An isoleucine on an exposed strand sits at the heart of this site, between a helix and the strand's polar neighbours. The target is an ACT domain-containing protein from Lacticaseibacillus, and the binder is a nanobody. Every structure and binding effect here is a computed prediction, plausible but unmeasured.

Target: MNVIVSVFGQDRVGIVAAIAAALAKENVNILEITQSIFKGNFTMMISAQLPEDADFATIRDHLQTAAAQLEMTVQMQRQELFDAMHKL

Starting nanobody: QVQLVESGGGVVQAGGSLRLSCAASGSISGIVVMAWYRQAPGNVRRLVAAIFPEINDINYEDSVRGRFTISRDNAENTVSLQMNSLKPEDTAIYYCNVLALLKGTRKYKASWGQGTQVTVSS

Predicted structure:
Amino acid sequence: MNVIVSVFGQDRVGIVAAIAAALAKENVNILEITQSIFKGNFTMMISAQLPEDADFATIRDHLQTAAAQLEMTVQMQRQELFDAMHKL
Amino acid sequence: QVQLVESGGGVVQAGGSLRLSCAASGSISGIVVMAWYRQAPGNVRRLVAAIFPEINDINYEDSVRGRFTISRDNAENTVSLQMNSLKPEDTAIYYCNVLALLKGTRKYKASWGQGTQVTVSS
Repeated sequence: MNVIVSVFGQDRVGIVAAIAAALAKENVNILEITQSIFKGNFTMMISAQLPEDADFATIRDHLQTAAAQLEMTVQMQRQELFDAMHKL
Repeated sequence: QVQLVESGGGVVQAGGSLRLSCAASGSISGIVVMAWYRQAPGNVRRLVAAIFPEINDINYEDSVRGRFTISRDNAENTVSLQMNSLKPEDTAIYYCNVLALLKGTRKYKASWGQGTQVTVSS
């Protein structure tokens, strides 16, 4: 299952690596990351694949918990829903 | 573009050792993760070990903890996997994976090696 993971918060050193480590613990395959920093506000969009046997809600909840410990907000969307909302 | 070259696979007796190596090259300004995955026949590709240089974190699959050691050479963008006390269950194709920041961009891209066969005979 392909997903888009969106990460928001204040910029801090090592946040990309910390989020990547959290995803790796869930056996999530990261394909690409694009990040932006504007006036200290950090945003990151991650294109990723969940394991075939993964439960979307369980992974989302684990990732949100890990991101909260980093003072970051995370949203996870299925790729097909993301594409339907942002098609162009 | 990031290129990965894997080496070090082969056939070994149970209880033996192998060292895998993977060199990353290309327009890289930073490395987020260097990792080894493996895929046994009929199974999905699974994480074996990962190193996260910027946060000094290392993650191992439980079944390899204490037997495998992942390491990185900063100067050469090379990741290695020292595999000791090998078991027949470790037989798989091993893949190098690198997530890197592309030079001159804010874009990170994951790259995969072509895979190297490790066969452990009993």

Numbering runs sequentially along each chain, without an antibody scheme. Initially, the binder's CDR3 loop pairs with the target strand around Ile33, while CDR1 and CDR2 face the helix spanning Val16 to Lys25. Each candidate changes the binder and is compared with the parent sequence, the best design so far.

## Candidate 1

Q: Are phenylalanine 52 to valine and arginine 106 to serine changes I'd regret ordering? Phe52 rests on target Ala20 and Ala21, and Arg106 hydrogen-bonds to target Gln35, backbone to backbone.

A: Not really; predicted binding is about unchanged. Val52 meets Ala17 and Ala21, while Ser106 only grazes the strand. New helix contacts elsewhere may offset the losses. The parent sequence stays.

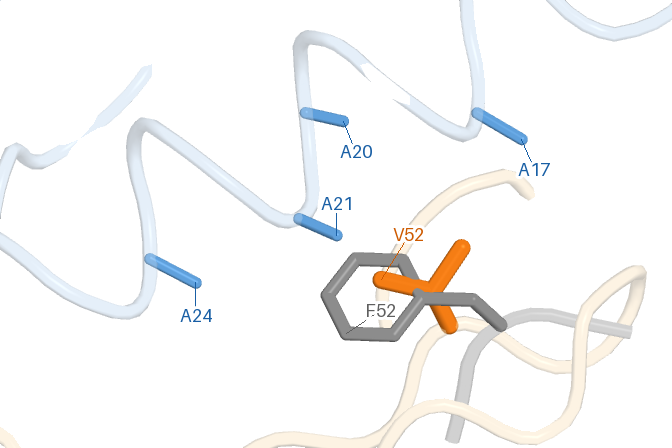
Phenylalanine 52 to valine near target Ala17, Ala20 and Ala21, with the old side chain gray, the new orange and the target blue. In every panel, a dashed line is a polar contact in that particular model; only those that persist from model to model count as bonds in the text.

## Candidate 2

Q: Is arginine 106 to asparagine, at that same backbone link to target Gln35, an upgrade?

A: Yes, a predicted upgrade, and it is carried forward. Asn106 keeps the link and adds a hydrogen bond to Gln35's backbone, so its short amide probably helps fasten the paired strands.

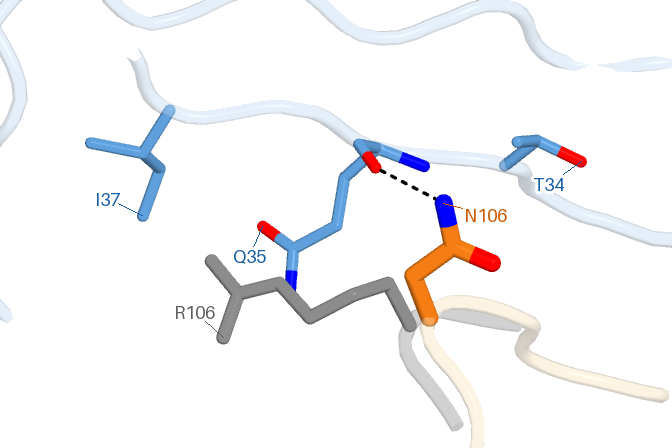
Arginine 106 to asparagine near target Thr34, Gln35 and Ile37.

## Candidate 3

Q: Do isoleucine 55 to leucine and tyrosine 108 to histidine push affinity up or down? Ile55 touches target Gly14 and Ala17. Tyr108 lies against target Val16, Ile33 and Gln35, hydrogen-bonding to Gln35 and Ile33's backbone.

A: Down, in the prediction. Leu55 loses Gly14 and His108 loses Gln35, so either could be responsible.

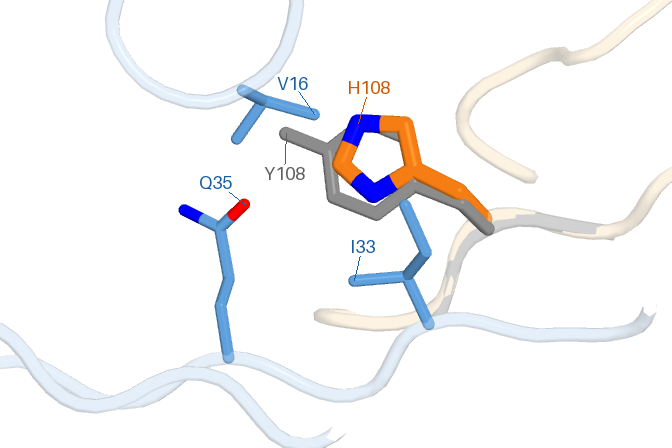
Tyrosine 108 to histidine near target Val16, Ile33 and Gln35.

## Candidate 4

Q: Would I regret lysine 107 to arginine with tyrosine 108 to proline? Lys107 brushes target Ile33 and Thr34, and Tyr108 pairs with Ile33's backbone.

A: Probably; predicted binding gets far worse, and no reliable bound arrangement emerges. Proline lacks a backbone NH and fits strands poorly, making it the likelier cause.

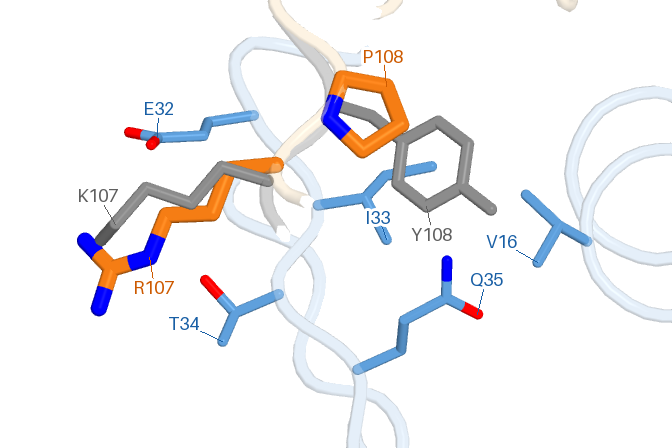
Tyrosine 108 to proline and lysine 107 to arginine near target Val16 and Glu32 through Gln35.

## Candidate 5

Q: Is valine 33 to methionine plus asparagine 59 to threonine an upgrade? The binder's Val33 has no consistent contact, and Asn59 skims target Lys25.

A: Yes, a computed upgrade, and both changes are kept. Met33 just reaches target Ala24, and Thr59 settles against Lys25. Closer coverage of the helix may explain the gain, though the credit cannot be divided.

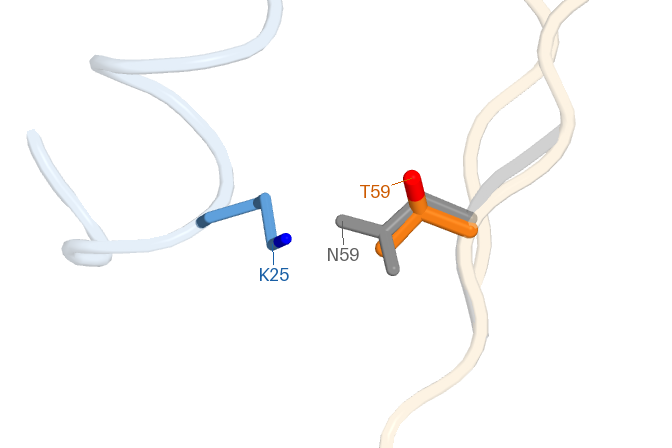
Asparagine 59 to threonine near target Lys25.

## Candidate 6

Q: I'd welcome your opinion on tyrosine 108 to aspartate, replacing the ring against target Val16, Ile33 and Gln35. Does affinity go up or down?

A: Down, as modelled. Asp108 retains hydrogen bonds to Ile33 and Gln35 but no longer rests on Val16 or Gln35. A small charged group seems a poor cover for this partly hydrophobic patch.

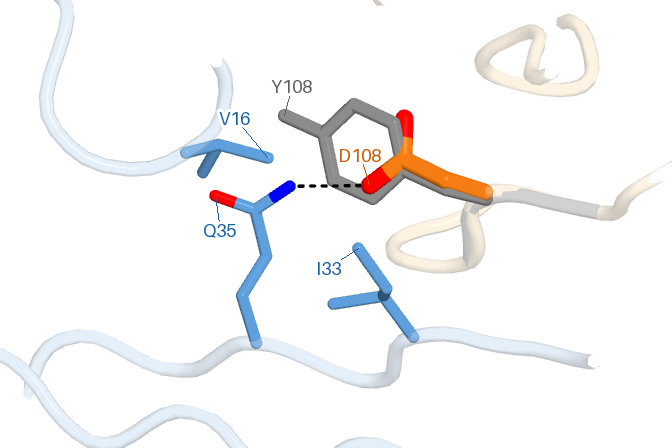
Tyrosine 108 to aspartate near target Val16, Ile33 and Gln35.

## Candidate 7

Q: Is valine 32 to phenylalanine something I'd regret ordering? Val32 nestles against target Val16 and Ala17.

A: Probably; expected binding is much worse. Phe32 touches Val16 but loses Ala17, suggesting that the ring is too bulky to sit close to the helix.

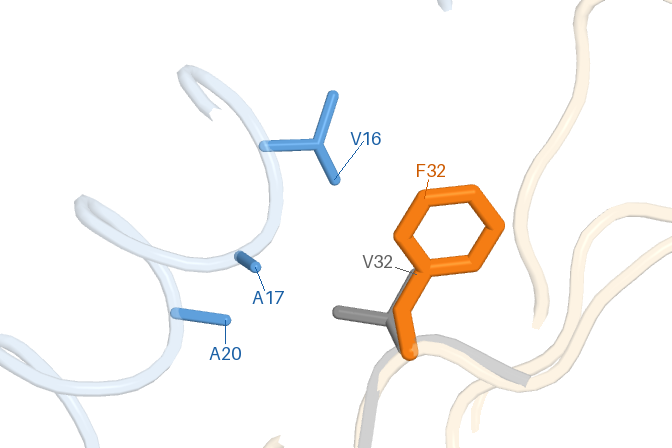
Valine 32 to phenylalanine near target Val16, Ala17 and Ala20.

## Candidate 8

Q: Is phenylalanine 52 to serine, removing the ring over target Ala20 and Ala21, an upgrade?

A: No, more of a predicted sidegrade, and it is not kept. Ser52 makes only glancing contact, and the binder's Arg46 salt bridge to Asp53 and Tyr108 hydrogen bond to Gln35 disappear. Binder Met33 now lies against Ala20 and Ala24, perhaps compensating.

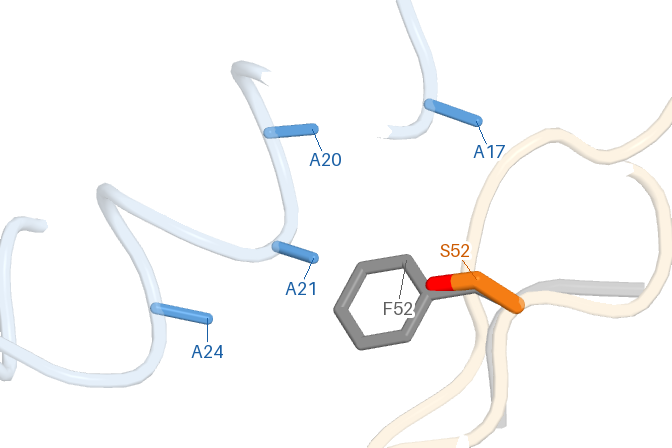
Phenylalanine 52 to serine near target Ala17, Ala20, Ala21 and Ala24.

## Candidate 9

Q: Which way do isoleucine 55 to leucine and tyrosine 108 to leucine push affinity? Ile55 touches target Ala17, and Tyr108 spans target Val16, Ile33 and Gln35.

A: Sharply down, by prediction. Both leucines keep those neighbours, though the hydrogen bond to Gln35 goes. The contacts alone hardly explain so large a fall.

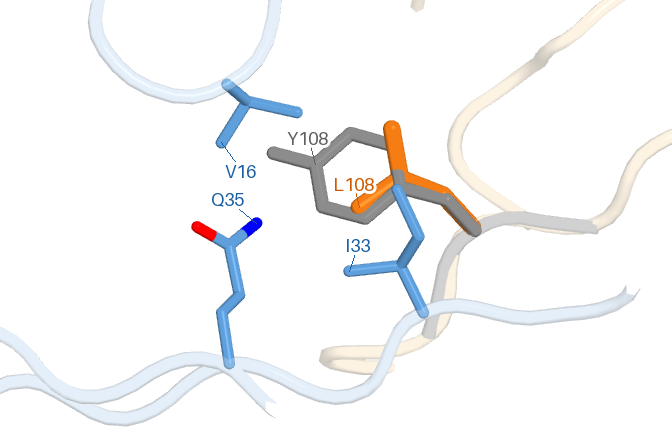
Tyrosine 108 to leucine near target Val16, Ile33 and Gln35.

## Candidate 10

Q: Would I regret tyrosine 108 to tryptophan with alanine 110 to methionine? Both original residues pair with the target's backbone, Tyr108 at Ile33 and Ala110 at Leu31.

A: Probably; modelled binding gets far worse. Trp108 keeps its hydrogen bonds but stops lying against Gln35, while Met110 abandons Leu31 for Ile30. The added bulk may disturb the strand pairing.

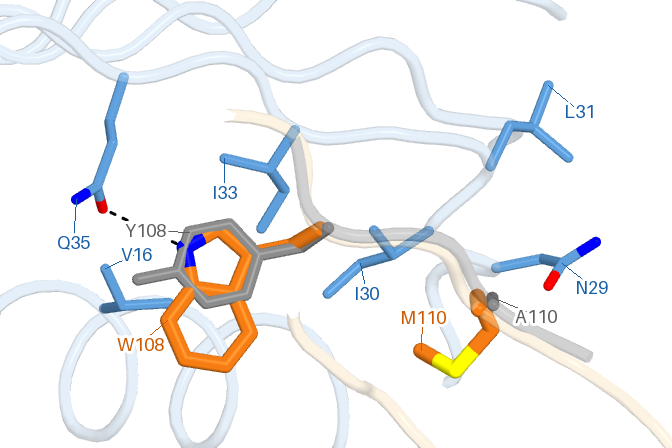
Tyrosine 108 to tryptophan and alanine 110 to methionine near target Val16, Ile30, Leu31, Ile33 and Gln35.

## Candidate 11

Q: Is tyrosine 108 to methionine an upgrade at the patch formed by target Val16, Ile33 and Gln35?

A: No, a predicted downgrade. Met108 reaches the same residues but loses the Gln35 hydrogen bond, and binder Val32 slips off Ala17. A flexible chain may fit less well than a rigid ring with a polar tip.

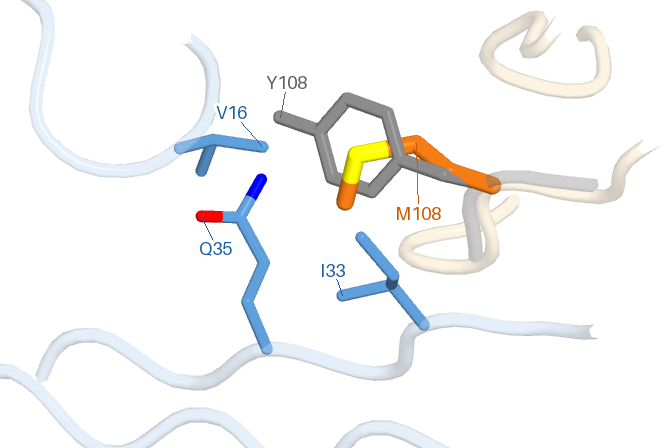
Tyrosine 108 to methionine near target Val16, Ile33 and Gln35.

## Candidate 12

Q: What is your view of glutamate 54 to aspartate with leucine 99 to arginine: affinity up or down? Glu54 touches target Gly14, and Leu99 touches target Ile30.

A: Far down, as computed. Asp54 loses Gly14, and Arg99 stays on Ile30, hydrogen-bonding to its backbone. Framework residues Arg46 and Leu47 lose their links to target Asp53 and Asn27. A charge beside hydrophobic Ile30 may unsettle the interface, though neither change is tested alone.

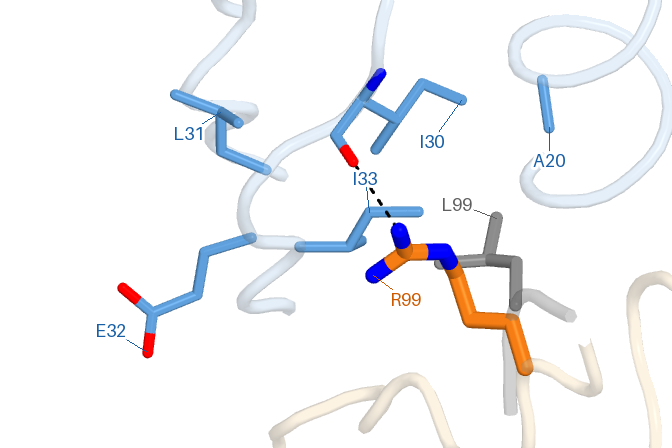
Leucine 99 to arginine near target Ala20 and Ile30 through Ile33.

## Candidate 13

Q: Might I regret threonine 59 to glutamine with tyrosine 108 to methionine? Thr59 leans on target Lys25, and Tyr108 hydrogen-bonds to target Gln35.

A: Probably; predicted binding gets worse. Gln59 keeps Lys25 and adds a hydrogen bond to Ala21's backbone, apparently too little to offset Met108, which again loses the Gln35 bond.

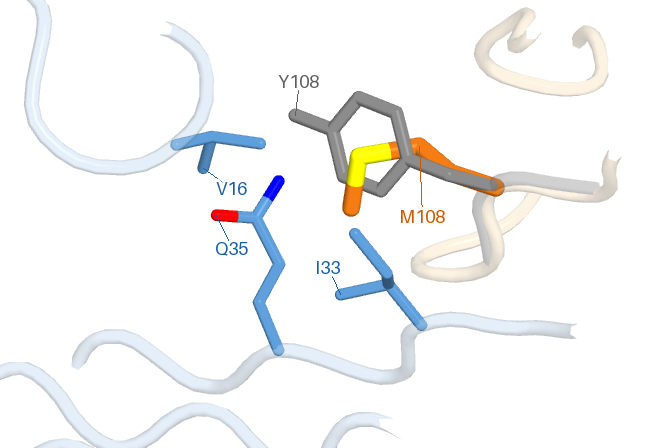
Tyrosine 108 to methionine beside target Val16, Ile33 and Gln35.

## Candidate 14

Q: Is valine 32 to isoleucine, against target Val16 and Ala17, an upgrade?

A: No, a sidegrade in the model, so Val32 stays. Ile32 keeps both contacts, suggesting room for an extra carbon though not for a ring.

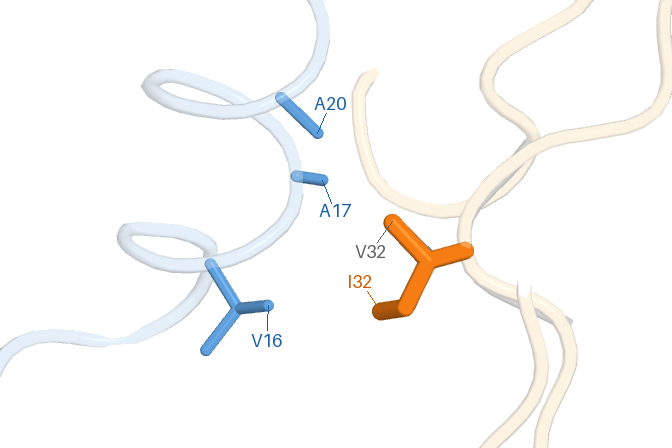
Valine 32 to isoleucine near target Val16, Ala17 and Ala20.

## Candidate 15

Q: Do leucine 99 to alanine and tyrosine 108 to phenylalanine raise or lower affinity? Leu99 covers target Ile30, and Tyr108 covers target Val16, Ile33 and Gln35.

A: They lower predicted affinity greatly, leaving no trustworthy model of the complex. Losing leucine's hydrophobic bulk, tyrosine's hydroxyl or both could be the cause.

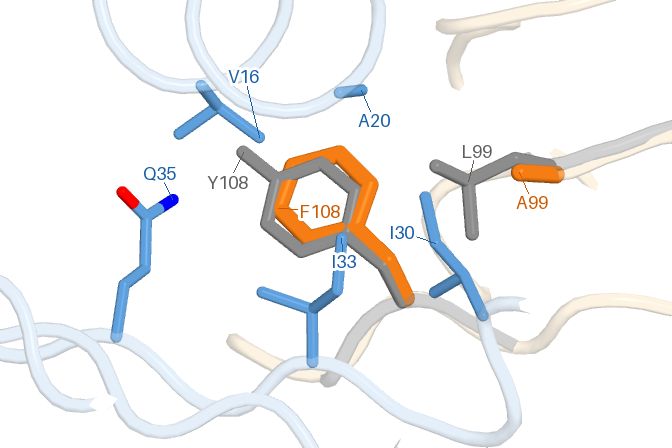
Tyrosine 108 to phenylalanine and leucine 99 to alanine near target Val16, Ile30, Ile33 and Gln35.

## Candidate 16

Q: Is lysine 107 to arginine alone something I'd regret ordering? Lys107 lightly touches target Ile33 and Thr34.

A: Not really; expected binding is about the same, and Lys107 stays. Arg107 forms a salt bridge with Glu32, as lysine does in several other models. This points further to proline as the problem in candidate 4.

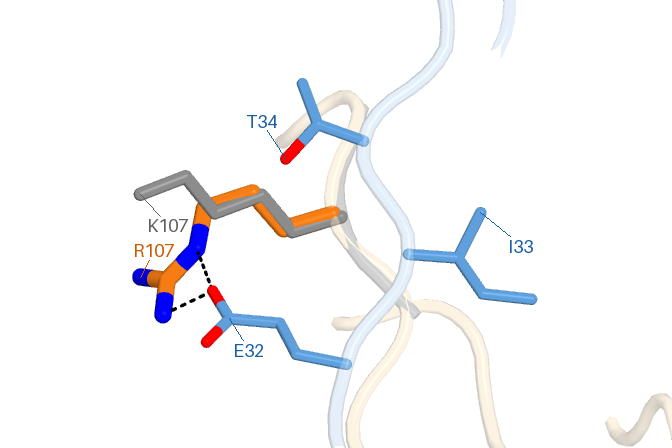
Lysine 107 to arginine near target Glu32, Ile33 and Thr34.

## Candidate 17

Q: Is tyrosine 108 to histidine, by itself, an upgrade against target Val16, Ile33 and Gln35?

A: No, a computed downgrade. His108 holds Val16 and Ile33 but loses Gln35, probably because it is shorter. This change could account for candidate 3's decline.

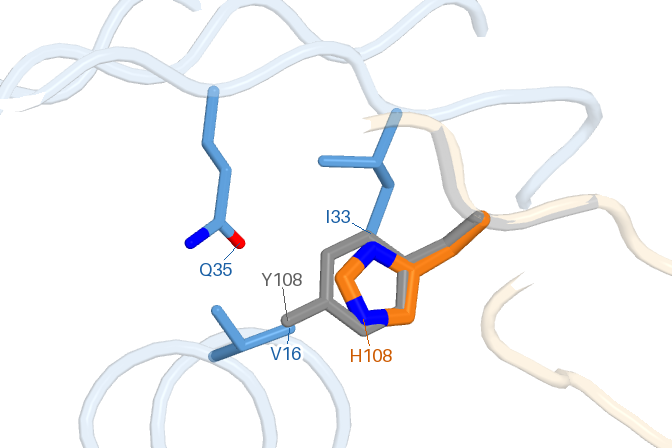
Tyrosine 108 to histidine beside target Val16, Ile33 and Gln35.

## Candidate 18

Q: I'd welcome your opinion on whether aspartate 57 to glutamate with alanine 110 to glycine pushes affinity up or down. Asp57 grazes target Ala21, while Ala110 touches target Leu31 and pairs with its backbone.

A: Up, by prediction, and both changes are kept. The longer Glu57 reaches Lys25 to form a salt bridge, and Gly110 preserves the backbone bond while giving up side-chain contact. The bridge is a plausible reason, but neither change is isolated.

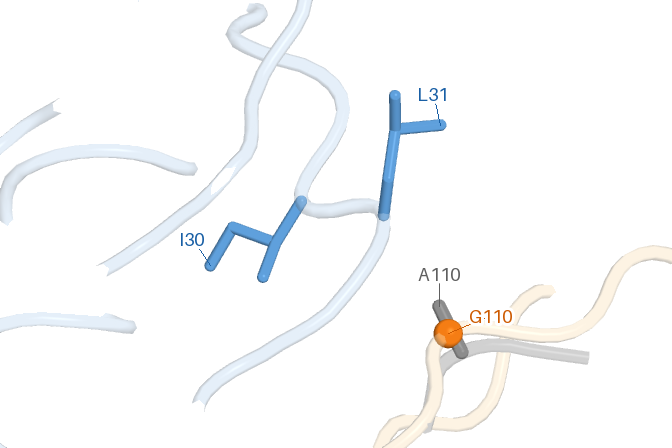
Alanine 110 to glycine near target Ile30 and Leu31.

## What this target wants

Candidate 18 is the best design overall, predicted to bind far better than the start. It carries Met33, Glu57, Thr59, Asn106 and Gly110.

Final nanobody: QVQLVESGGGVVQAGGSLRLSCAASGSISGIVMMAWYRQAPGNVRRLVAAIFPEINEITYEDSVRGRFTISRDNAENTVSLQMNSLKPEDTAIYYCNVLALLKGTNKYKGSWGQGTQVTVSS

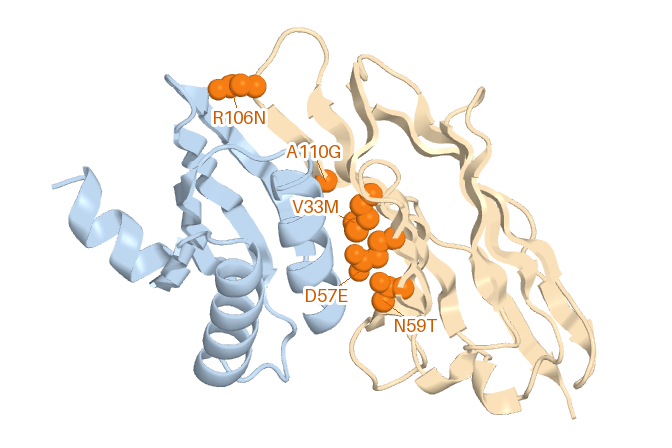
The final complex, with the target pale blue, the binder pale orange and side chains that differ from the start as orange spheres.

The predictions favor a CDR3 that pairs with the target's backbone: asparagine at binder position 106 facing Gln35, tyrosine at 108 facing Ile33, and a small residue at 110 facing Leu31. Every candidate replacing Tyr108 fares worse, though only aspartate, methionine and histidine are tested alone. Leu99 supplies hydrophobic cover for target Ile30, and either lysine or arginine at 107 suits target Glu32.

Along the target helix, the models favor valine or isoleucine at binder position 32, and Glu57 and Thr59 beside target Lys25, each adopted with a partner change. Position 52 tolerates smaller side chains. The framework's Arg46 and Leu47 hold target Asp53 and Asn27.

The predictions argue against phenylalanine at 32 and against replacing Tyr108. On the weaker evidence of paired changes, they also discourage proline in the pairing strand, bulk at 110, and a charged or tiny side chain at 99.